Nanobody variants against a PTS sugar transporter subunit IIB

The surface covered by this nanobody joins the target's N-terminal segment to the end of a helix and the loop and strand that follow it. It offers small hydrophobic patches, exposed backbone and several lysines. The target is subunit IIB of a PTS sugar transporter from Oscillospiraceae. All structures and effects on binding described here come from computed models of the complex, not from measurement.

Target sequence: MDITSKKFNILACCAAGNGCCQLVSLKVKRVFTKLGLKCNVEANTVSVGKAIGQKYDVVYCSVSLEPQFADAKRKGAHVIPLKNIMSEAEIEEKTRAYLDELSKA

Starting nanobody: QVKLEESGGGLVQAGRSLRLSCAASEHLDSFAAMGWFRQAPGKERESVAVILWKIGLRSYADSVKGRFTISRDNAKKTLYLQMNSLKPEDTAVYYCAARDYEDDDYASWGQGTQVTVSS

The predicted pose of the binder on its target:
Amino acid sequence: MDITSKKFNILACCAAGNGCCQLVSLKVKRVFTKLGLKCNVEANTVSVGKAIGQKYDVVYCSVSLEPQFADAKRKGAHVIPLKNIMSEAEIEEKTRAYLDELSKA
Amino acid sequence: QVKLEESGGGLVQAGRSLRLSCAASEHLDSFAAMGWFRQAPGKERESVAVILWKIGLRSYADSVKGRFTISRDNAKKTLYLQMNSLKPEDTAVYYCAARDYEDDDYASWGQGTQVTVSS
């Protein structure tokens, strides 16, 4: 897959629609930007995200929320679970791994 | 103002090779991406080869895979396109372009260099 020209549509999910979602979305945006990639990051609750996650290229959520995306995964969603949603280093590490898999496909 | 200047174009016979150069006024890795684009008469401009500097990823149009290679010389601030096994369908004006980290689009463009491949 050619990811060099792609603009990624990304969902950042957290348990409640508080500032946490917004902070995760900003960190994901910062990671994609410093890797030289184009993206649009939306933040939403897990209750919404579990219903629409398959419409995004990738979903970021905490590891504790990942099981709620089982149905979305069956419908084709790609979910990146985070042990520490505030860790920009973890986000970058897992994003690089995701991009490596995409570039091989 | 970033300046990009292409060179190395010309008229060549099908099956031959050509190497394009793009001299930049700044270090190449100061951009998020750089690449080669081409536009044939009456057609839309298309991406030929792109490199993302931070992750070192290269991509090529399907029509040129295996024949074209993008490369660089950071000391000379020069981006290259090695074009092997040229076909008449490769005839176009070739542009060097660069995109900044926060931008969606390429904003820095060279004036272009003509490549004409005869059968």
């Amino acid at each position: 897959m050619d990811i060099t020209s792609k603009k990624f549509n990304i969902l950042a999910c957290c348990a409640a629609g508080n500032g946490c979602c917004q902070l995760v979305s900003l960190k994901v945006k910062r990671v994609f930007t410093k890797l030289g990639l184009k993206c649009n990051v939306e933040a939403n609750t897990v209750s919404v995200g579990k219903a629409i996650g398959q419409k995004y290229d990738v979903v970021y959520c905490s590891v504790s929320l990942e099981p709620q995306f089982a149905d979305a995964k069956r419908k084709g969603a790609h979910v990146i679970p985070l042990k520490n949603i505030m860790s920009e280093a973890e986000i970058e590490e897992k994003t690089r791994a995701y991009l490596d898999e995409l570039s091989k496909a | 103002q970033v300046k990009l200047e292409e060179s190395g174009g010309g008229l060549v016979q099908a099956g031959r090779s050509l190497r394009l150069s793009c001299a930049a006024s700044e270090h190449l890795d100061s951009f998020a991406a750089m690449g080669w684009f081409r536009q044939a008469p009456g057609k839309e401009r298309e991406s030929v080869a792109v490199i993302l500097w931070k992750i070192g990823l290269r991509s090529y149009a399907d029509s040129v895979k295996g024949r074209f290679t993008i490369s660089r010389d950071n000391a000379k601030k020069t981006l290259y396109l090695q074009m092997n096994s040229l076909k008449p369908e490769d005839t176009a004006v070739y542009y060097c372009a660069a995109r900044d980290y926060e931008d969606d689009d390429y904003a820095s463009w060279g004036q272009g260099t003509q490549v004409t491949v005869s059968s």

Numbering runs sequentially along each chain and follows no antibody scheme. The binder's CDR2 lies over target Asp2, Ile3, Thr4 and Leu35, while CDR3 reaches target Lys7, Thr33, Lys34, Gly36 and Lys38. All mutations are in the binder. Each variant is built on and compared with the template, meaning the best design up to that point.

The first variant combines p.Lys54Ile in CDR2 with p.Glu102Asp in CDR3. Lys54 rests against target Leu35, and Glu102 only grazes target Thr33. The variant's predicted affinity decreases. Ile54 still meets Leu35, while Asp102 packs against Thr33 and forms a salt bridge with target Lys29. Since that bridge looks favorable, the lysine replacement may be the cost, although the contacts do not show why.

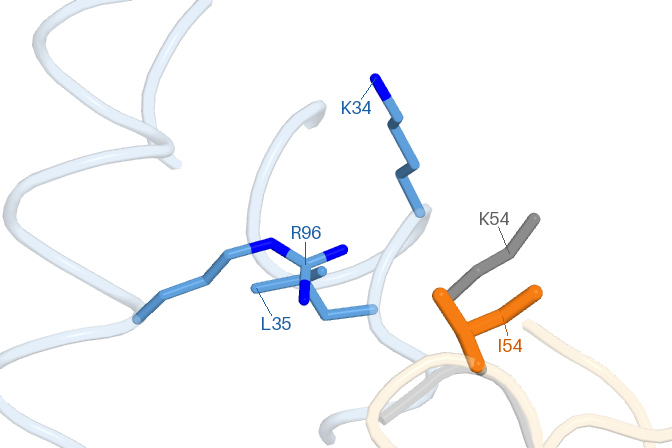
Close-up of p.Lys54Ile near target Lys34, Leu35 and Arg96, with the old side chain gray, the new one orange and target residues blue. In every panel, a dashed line is a polar contact in that particular model; the text goes by what most predictions agree on, which may be fewer bonds.

Next, p.Ser59Thr accompanies p.Tyr101Trp. Ser59 hydrogen-bonds to target Asp2 and Thr4, and Tyr101 lies across target Thr33, Lys34 and Gly36. Carrying both, the binder is predicted to interact far more weakly than the template, and it finds no reliable placement. Each side chain grows, so crowding at either site is plausible.

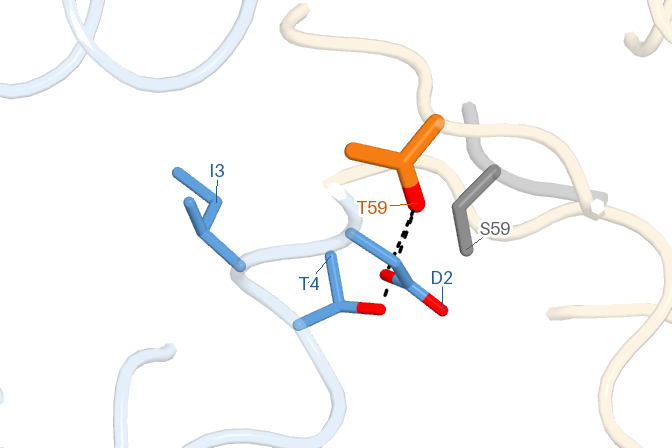
The p.Ser59Thr mutation beside target Asp2, Ile3 and Thr4.

Another variant pairs p.Ser59Ala, at the serine bonded to target Asp2 and Thr4, with p.Arg99Tyr. Arg99 hydrogen-bonds to the backbone of target Gly36 and leans on target Lys38. Following these mutations, the modelled complex is much less stable and its arrangement uncertain. Alanine has no hydroxyl and tyrosine cannot mimic a guanidinium group, so both polar anchors may be lost.

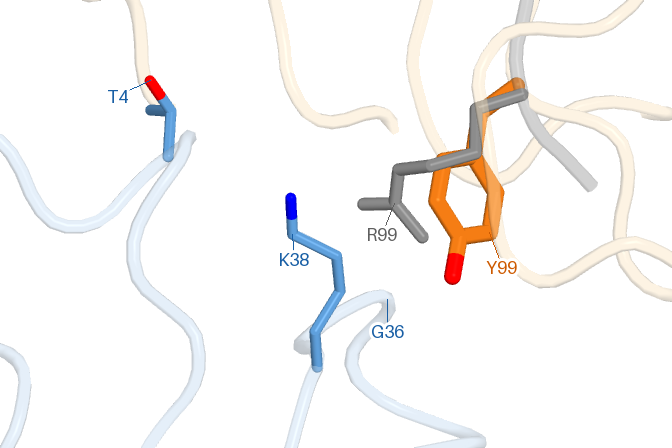
The p.Arg99Tyr mutation, overlaid on the template's pose, with target Thr4, Gly36 and Lys38.

The mutations p.Leu52Tyr and p.Ser59Arg change CDR2 residues that both sit against target Thr4. Predicted affinity falls sharply, and no dependable binding mode emerges. The space around the target's N-terminal segment may be too tight for these larger side chains.

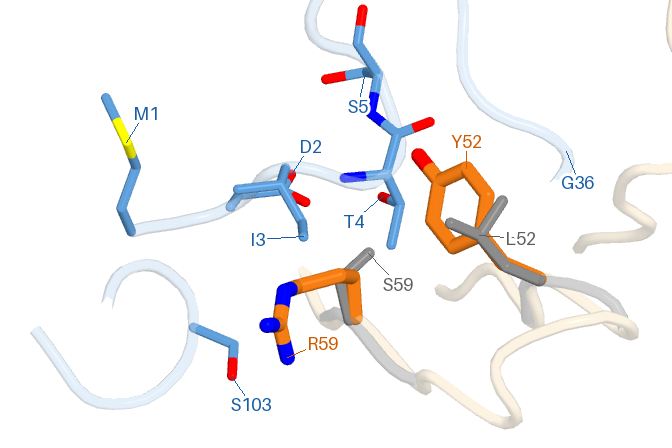
The p.Ser59Arg and p.Leu52Tyr mutations, overlaid on the template's pose, with target Met1 to Ser5, Gly36 and Ser103.

With p.Lys54Ala and p.Arg99Lys, the changes fall on the lysine touching target Leu35 and the arginine bonded to target Gly36. The binder's computed interaction is much weaker than the template's, with no trustworthy orientation. Lysine keeps the charge at 99 but may miss the backbone hydrogen bond, and alanine offers Leu35 little surface. Either could be responsible.

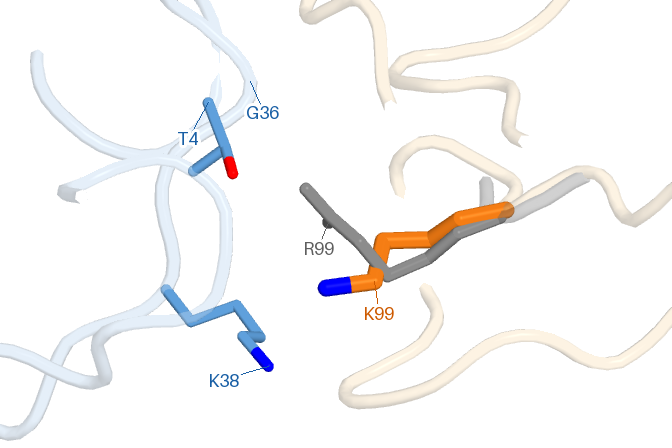
The p.Arg99Lys mutation, overlaid on the template's pose, with target Thr4, Gly36 and Lys38.

The p.Arg99Tyr mutation returns alongside p.Glu102Gln, replacing the arginine at target Gly36 and the glutamate that brushes target Thr33. The complex is predicted to be far less stable, and its geometry is unresolved. Every variant lacking Arg99 behaves this way, which suggests that the arginine matters, though it is never changed alone.

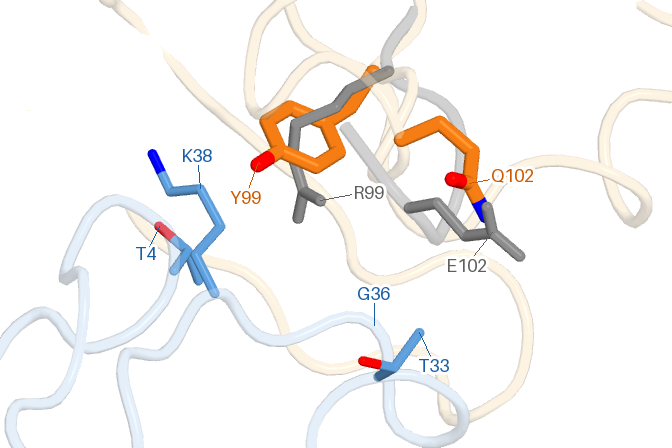
The p.Arg99Tyr and p.Glu102Gln mutations, overlaid on the template's pose, with target Thr4, Thr33, Gly36 and Lys38.

The next pair is p.Glu102Asp, at the edge of target Thr33, and p.Asp104Leu. Asp104 makes a salt bridge with target Lys7 and a backbone hydrogen bond to target Lys38. The variant's expected affinity drops steeply, and the binder cannot be placed with confidence. Leucine cannot pair with Lys7's charge, which probably contributes.

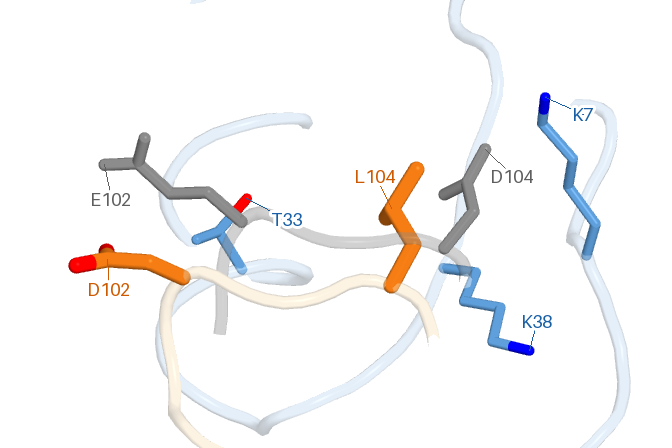
The p.Asp104Leu and p.Glu102Asp mutations near target Lys7, Thr33 and Lys38.

Here p.Glu102Asp is joined by p.Ile55Leu in CDR2. Glu102 skims target Thr33, and Ile55 contacts target Leu35. Carrying this pair, the binder forms a stronger predicted interaction, and the variant becomes the template. Leu55 reaches target Leu37 as well as Leu35, and Asp102 again bridges to target Lys29 and packs against Thr33. Binder Leu57 loses touch with target Thr4 and Ser103. Broader hydrophobic contact and the added charge pair may both help.

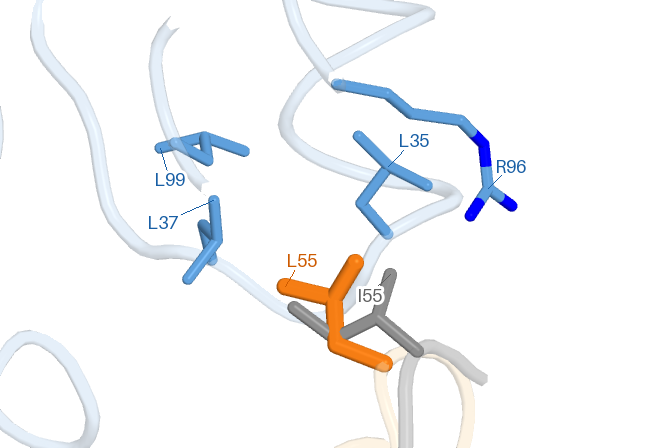
The p.Ile55Leu mutation among target Leu35, Leu37, Arg96 and Leu99.

On this template, p.Ala33Ser in CDR1 is combined with p.Tyr101Phe. Ala33 has no consistent contact with the target, while Tyr101 covers target Thr33, Lys34 and Gly36. The modelled complex is more stable, and both mutations are carried forward. Ser33 also makes no lasting contact, Phe101 covers the same residues, and binder Asp104 stops packing against target Lys38. The contacts do not explain the gain, though a ring without a hydroxyl may be easier to bury.

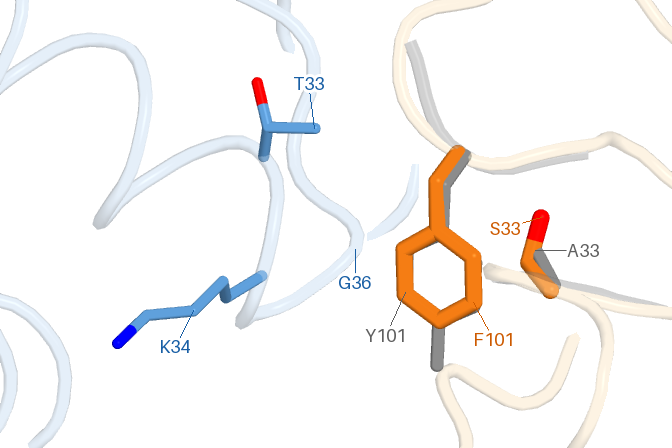
The p.Tyr101Phe and p.Ala33Ser mutations with target Thr33, Lys34 and Gly36.

The mutations p.Leu57Ile and p.Asp104Leu alter the leucine against target Ile3 and the aspartate paired with target Lys7. Predicted affinity decreases. Ile57 keeps the Ile3 contact. Leu104 packs against target Lys7 and Lys38 and retains the backbone hydrogen bond, but the salt bridge is gone. Nonpolar packing appears to be a poor substitute for it.

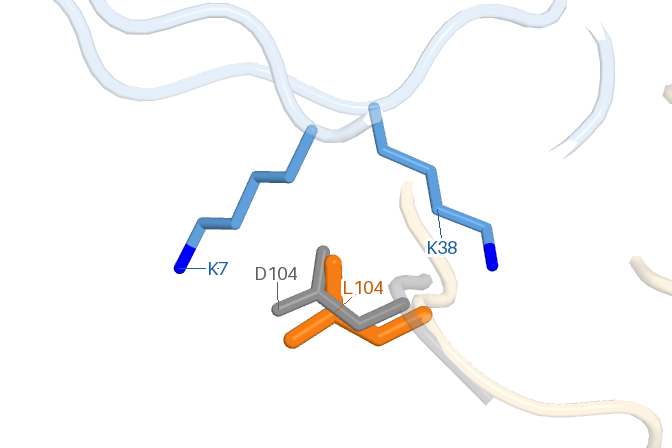
The p.Asp104Leu mutation beside target Lys7 and Lys38.

Arginines enter CDR2 through p.Leu52Arg and p.Lys54Arg. Leu52 sits against target Thr4, and Lys54 touches target Leu35 close to the like-charged target Arg96. The binder is predicted to interact far more weakly than the template and has no well-defined position. Extra bulk, and added positive charge near an already basic surface, are possible causes.

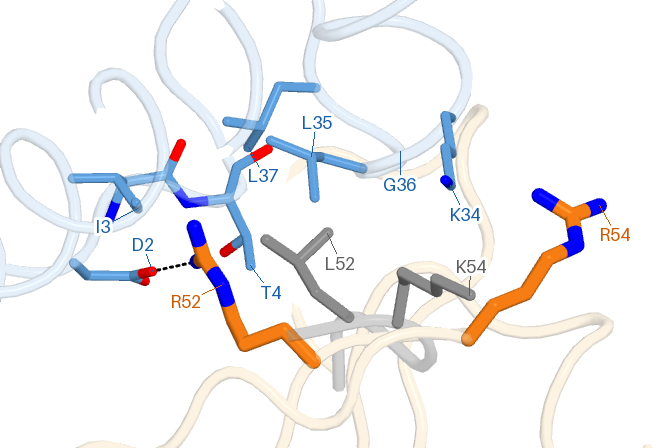
The p.Leu52Arg and p.Lys54Arg mutations with target Asp2 to Thr4 and Lys34 to Leu37.

A triple variant carries p.Lys54Tyr, p.Asp102Gln and p.Asp104Glu. The original residues meet target Leu35, Lys29 and Lys7, respectively, the aspartates through salt bridges. Following these changes, the computed complex is much less stable. Glu104 preserves the Lys7 bridge, but Gln102 loses the Lys29 bridge and only brushes target Thr33. Tyr54 makes just glancing contact with target Lys34, Leu35 and Arg96. The losses at 54 and 102 are the likelier explanation.

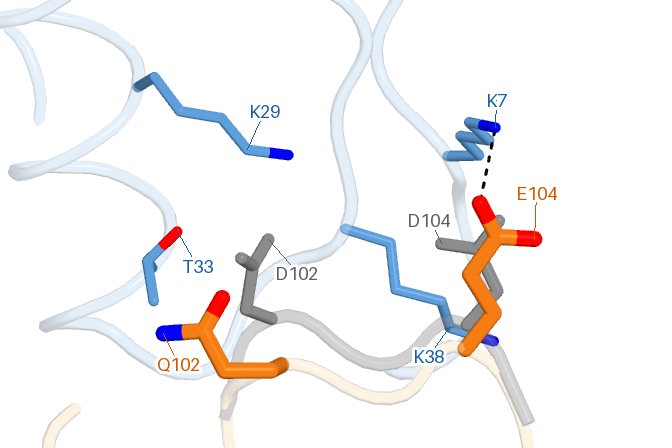
The p.Asp104Glu and p.Asp102Gln mutations with target Lys7, Lys29, Thr33 and Lys38.

Within CDR2, p.Trp53Leu, p.Leu57Val and p.Arg58Lys are made together. Trp53 has no steady contact with the target, Leu57 lies against target Ile3, and Arg58 grazes target Thr4. The variant's predicted affinity increases, making it the template. The new residues repeat their predecessors' contacts, while binder Leu52 now also reaches Ile3. Smaller side chains may let the loop settle better, but no single mutation can be credited.

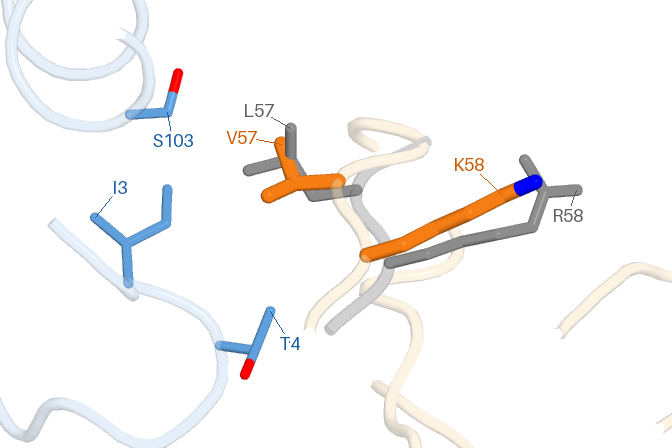
The p.Leu57Val and p.Arg58Lys mutations near target Ile3, Thr4 and Ser103.

The pair p.Lys54Trp and p.Asp102Glu replaces the lysine against target Leu35 and the aspartate bridged to target Lys29. Carrying them, the binder forms a weaker modelled interaction than the template. Trp54 only skims target Lys34 and Leu35. Glu102 packs against target Thr33 without the salt bridge, suggesting that the shorter acid is better placed for Lys29.

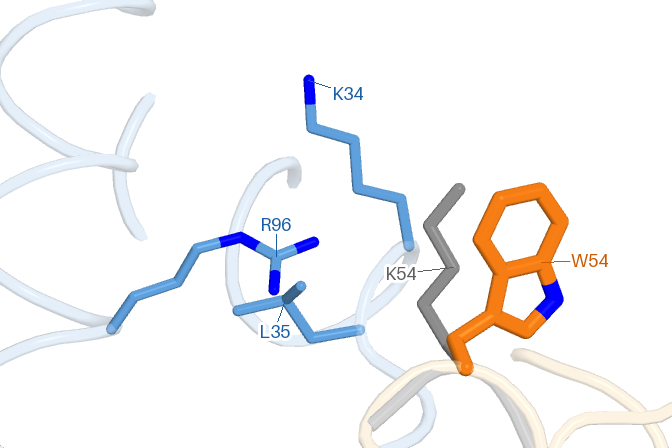
The p.Lys54Trp mutation near target Lys34, Leu35 and Arg96.

Next, p.Ala32Val in CDR1 accompanies p.Phe101Tyr. Ala32 touches target Gly36, and Phe101 spans target Thr33, Lys34 and Gly36. The predicted complex is far less stable. Val32 additionally reaches Lys34, while Tyr101 loses Gly36. CDR2 contacts also rearrange: binder Leu52 trades target Ile3 for Gly36 and Leu37, and binder Lys54 gains a backbone hydrogen bond to target Arg96. Binder Val50 and Leu55 lose target Thr4 and Leu37, respectively. Added bulk near Gly36 may push the binder out of register.

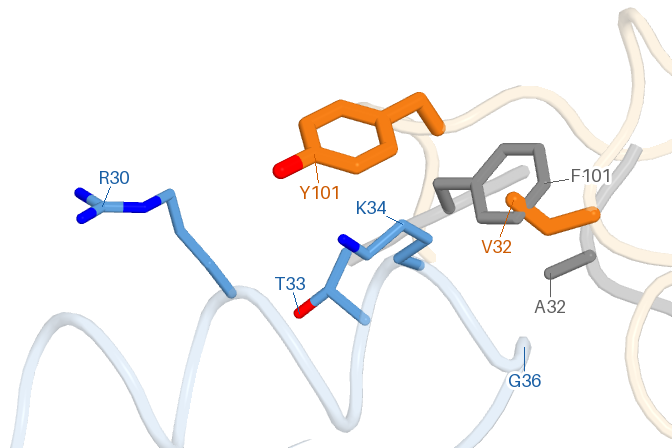
The p.Phe101Tyr and p.Ala32Val mutations with target Arg30, Thr33, Lys34 and Gly36.

In another variant, p.Phe101Tyr is paired with p.Asp104Leu, changing the ring over target Thr33, Lys34 and Gly36 and the acid bridged to target Lys7. Expected affinity decreases greatly. Tyr101 keeps the ring's contacts, and Leu104 packs against target Lys7 and Lys38 with its backbone bond intact but no salt bridge. The missing charge pair and the restored hydroxyl may both cost something.

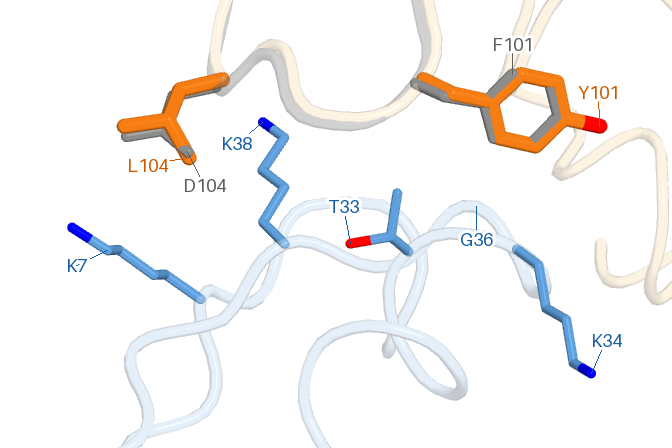
The p.Phe101Tyr and p.Asp104Leu mutations with target Lys7, Thr33, Lys34, Gly36 and Lys38.

The best design overall carries p.Ala33Ser, p.Trp53Leu, p.Ile55Leu, p.Leu57Val, p.Arg58Lys, p.Tyr101Phe and p.Glu102Asp. It is predicted to bind far better than the starting nanobody, with a confidently modelled interface.

Final sequence: QVKLEESGGGLVQAGRSLRLSCAASEHLDSFASMGWFRQAPGKERESVAVILLKLGVKSYADSVKGRFTISRDNAKKTLYLQMNSLKPEDTAVYYCAARDFDDDDYASWGQGTQVTVSS

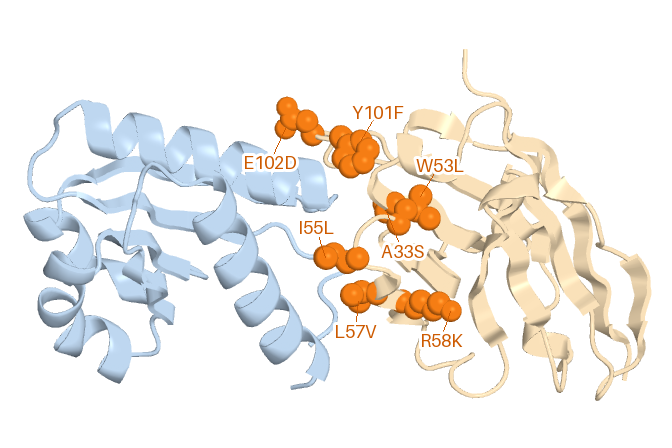
The final complex, with the target pale blue, the binder pale orange and side chains that differ from the start as orange spheres.

Because mutations always come in groups, the preferences at individual positions are inferences. In CDR3, the predictions favor Asp102 and Asp104 facing target Lys29 and Lys7, Arg99 bonded to the target's Gly36 backbone, and Phe101 over the helix end. In CDR2, they favor modest aliphatic side chains: Val50, Leu52 and Val57 at target Ile3 and Thr4, and Leu55 at target Leu35 and Leu37. They also favor a small hydroxyl-bearing Ser59 for target Thr4, and keeping Lys54 despite nearby target Arg96. They argue against enlarging binder positions 32, 52, 59 or 101, replacing Arg99, or neutralizing either aspartate.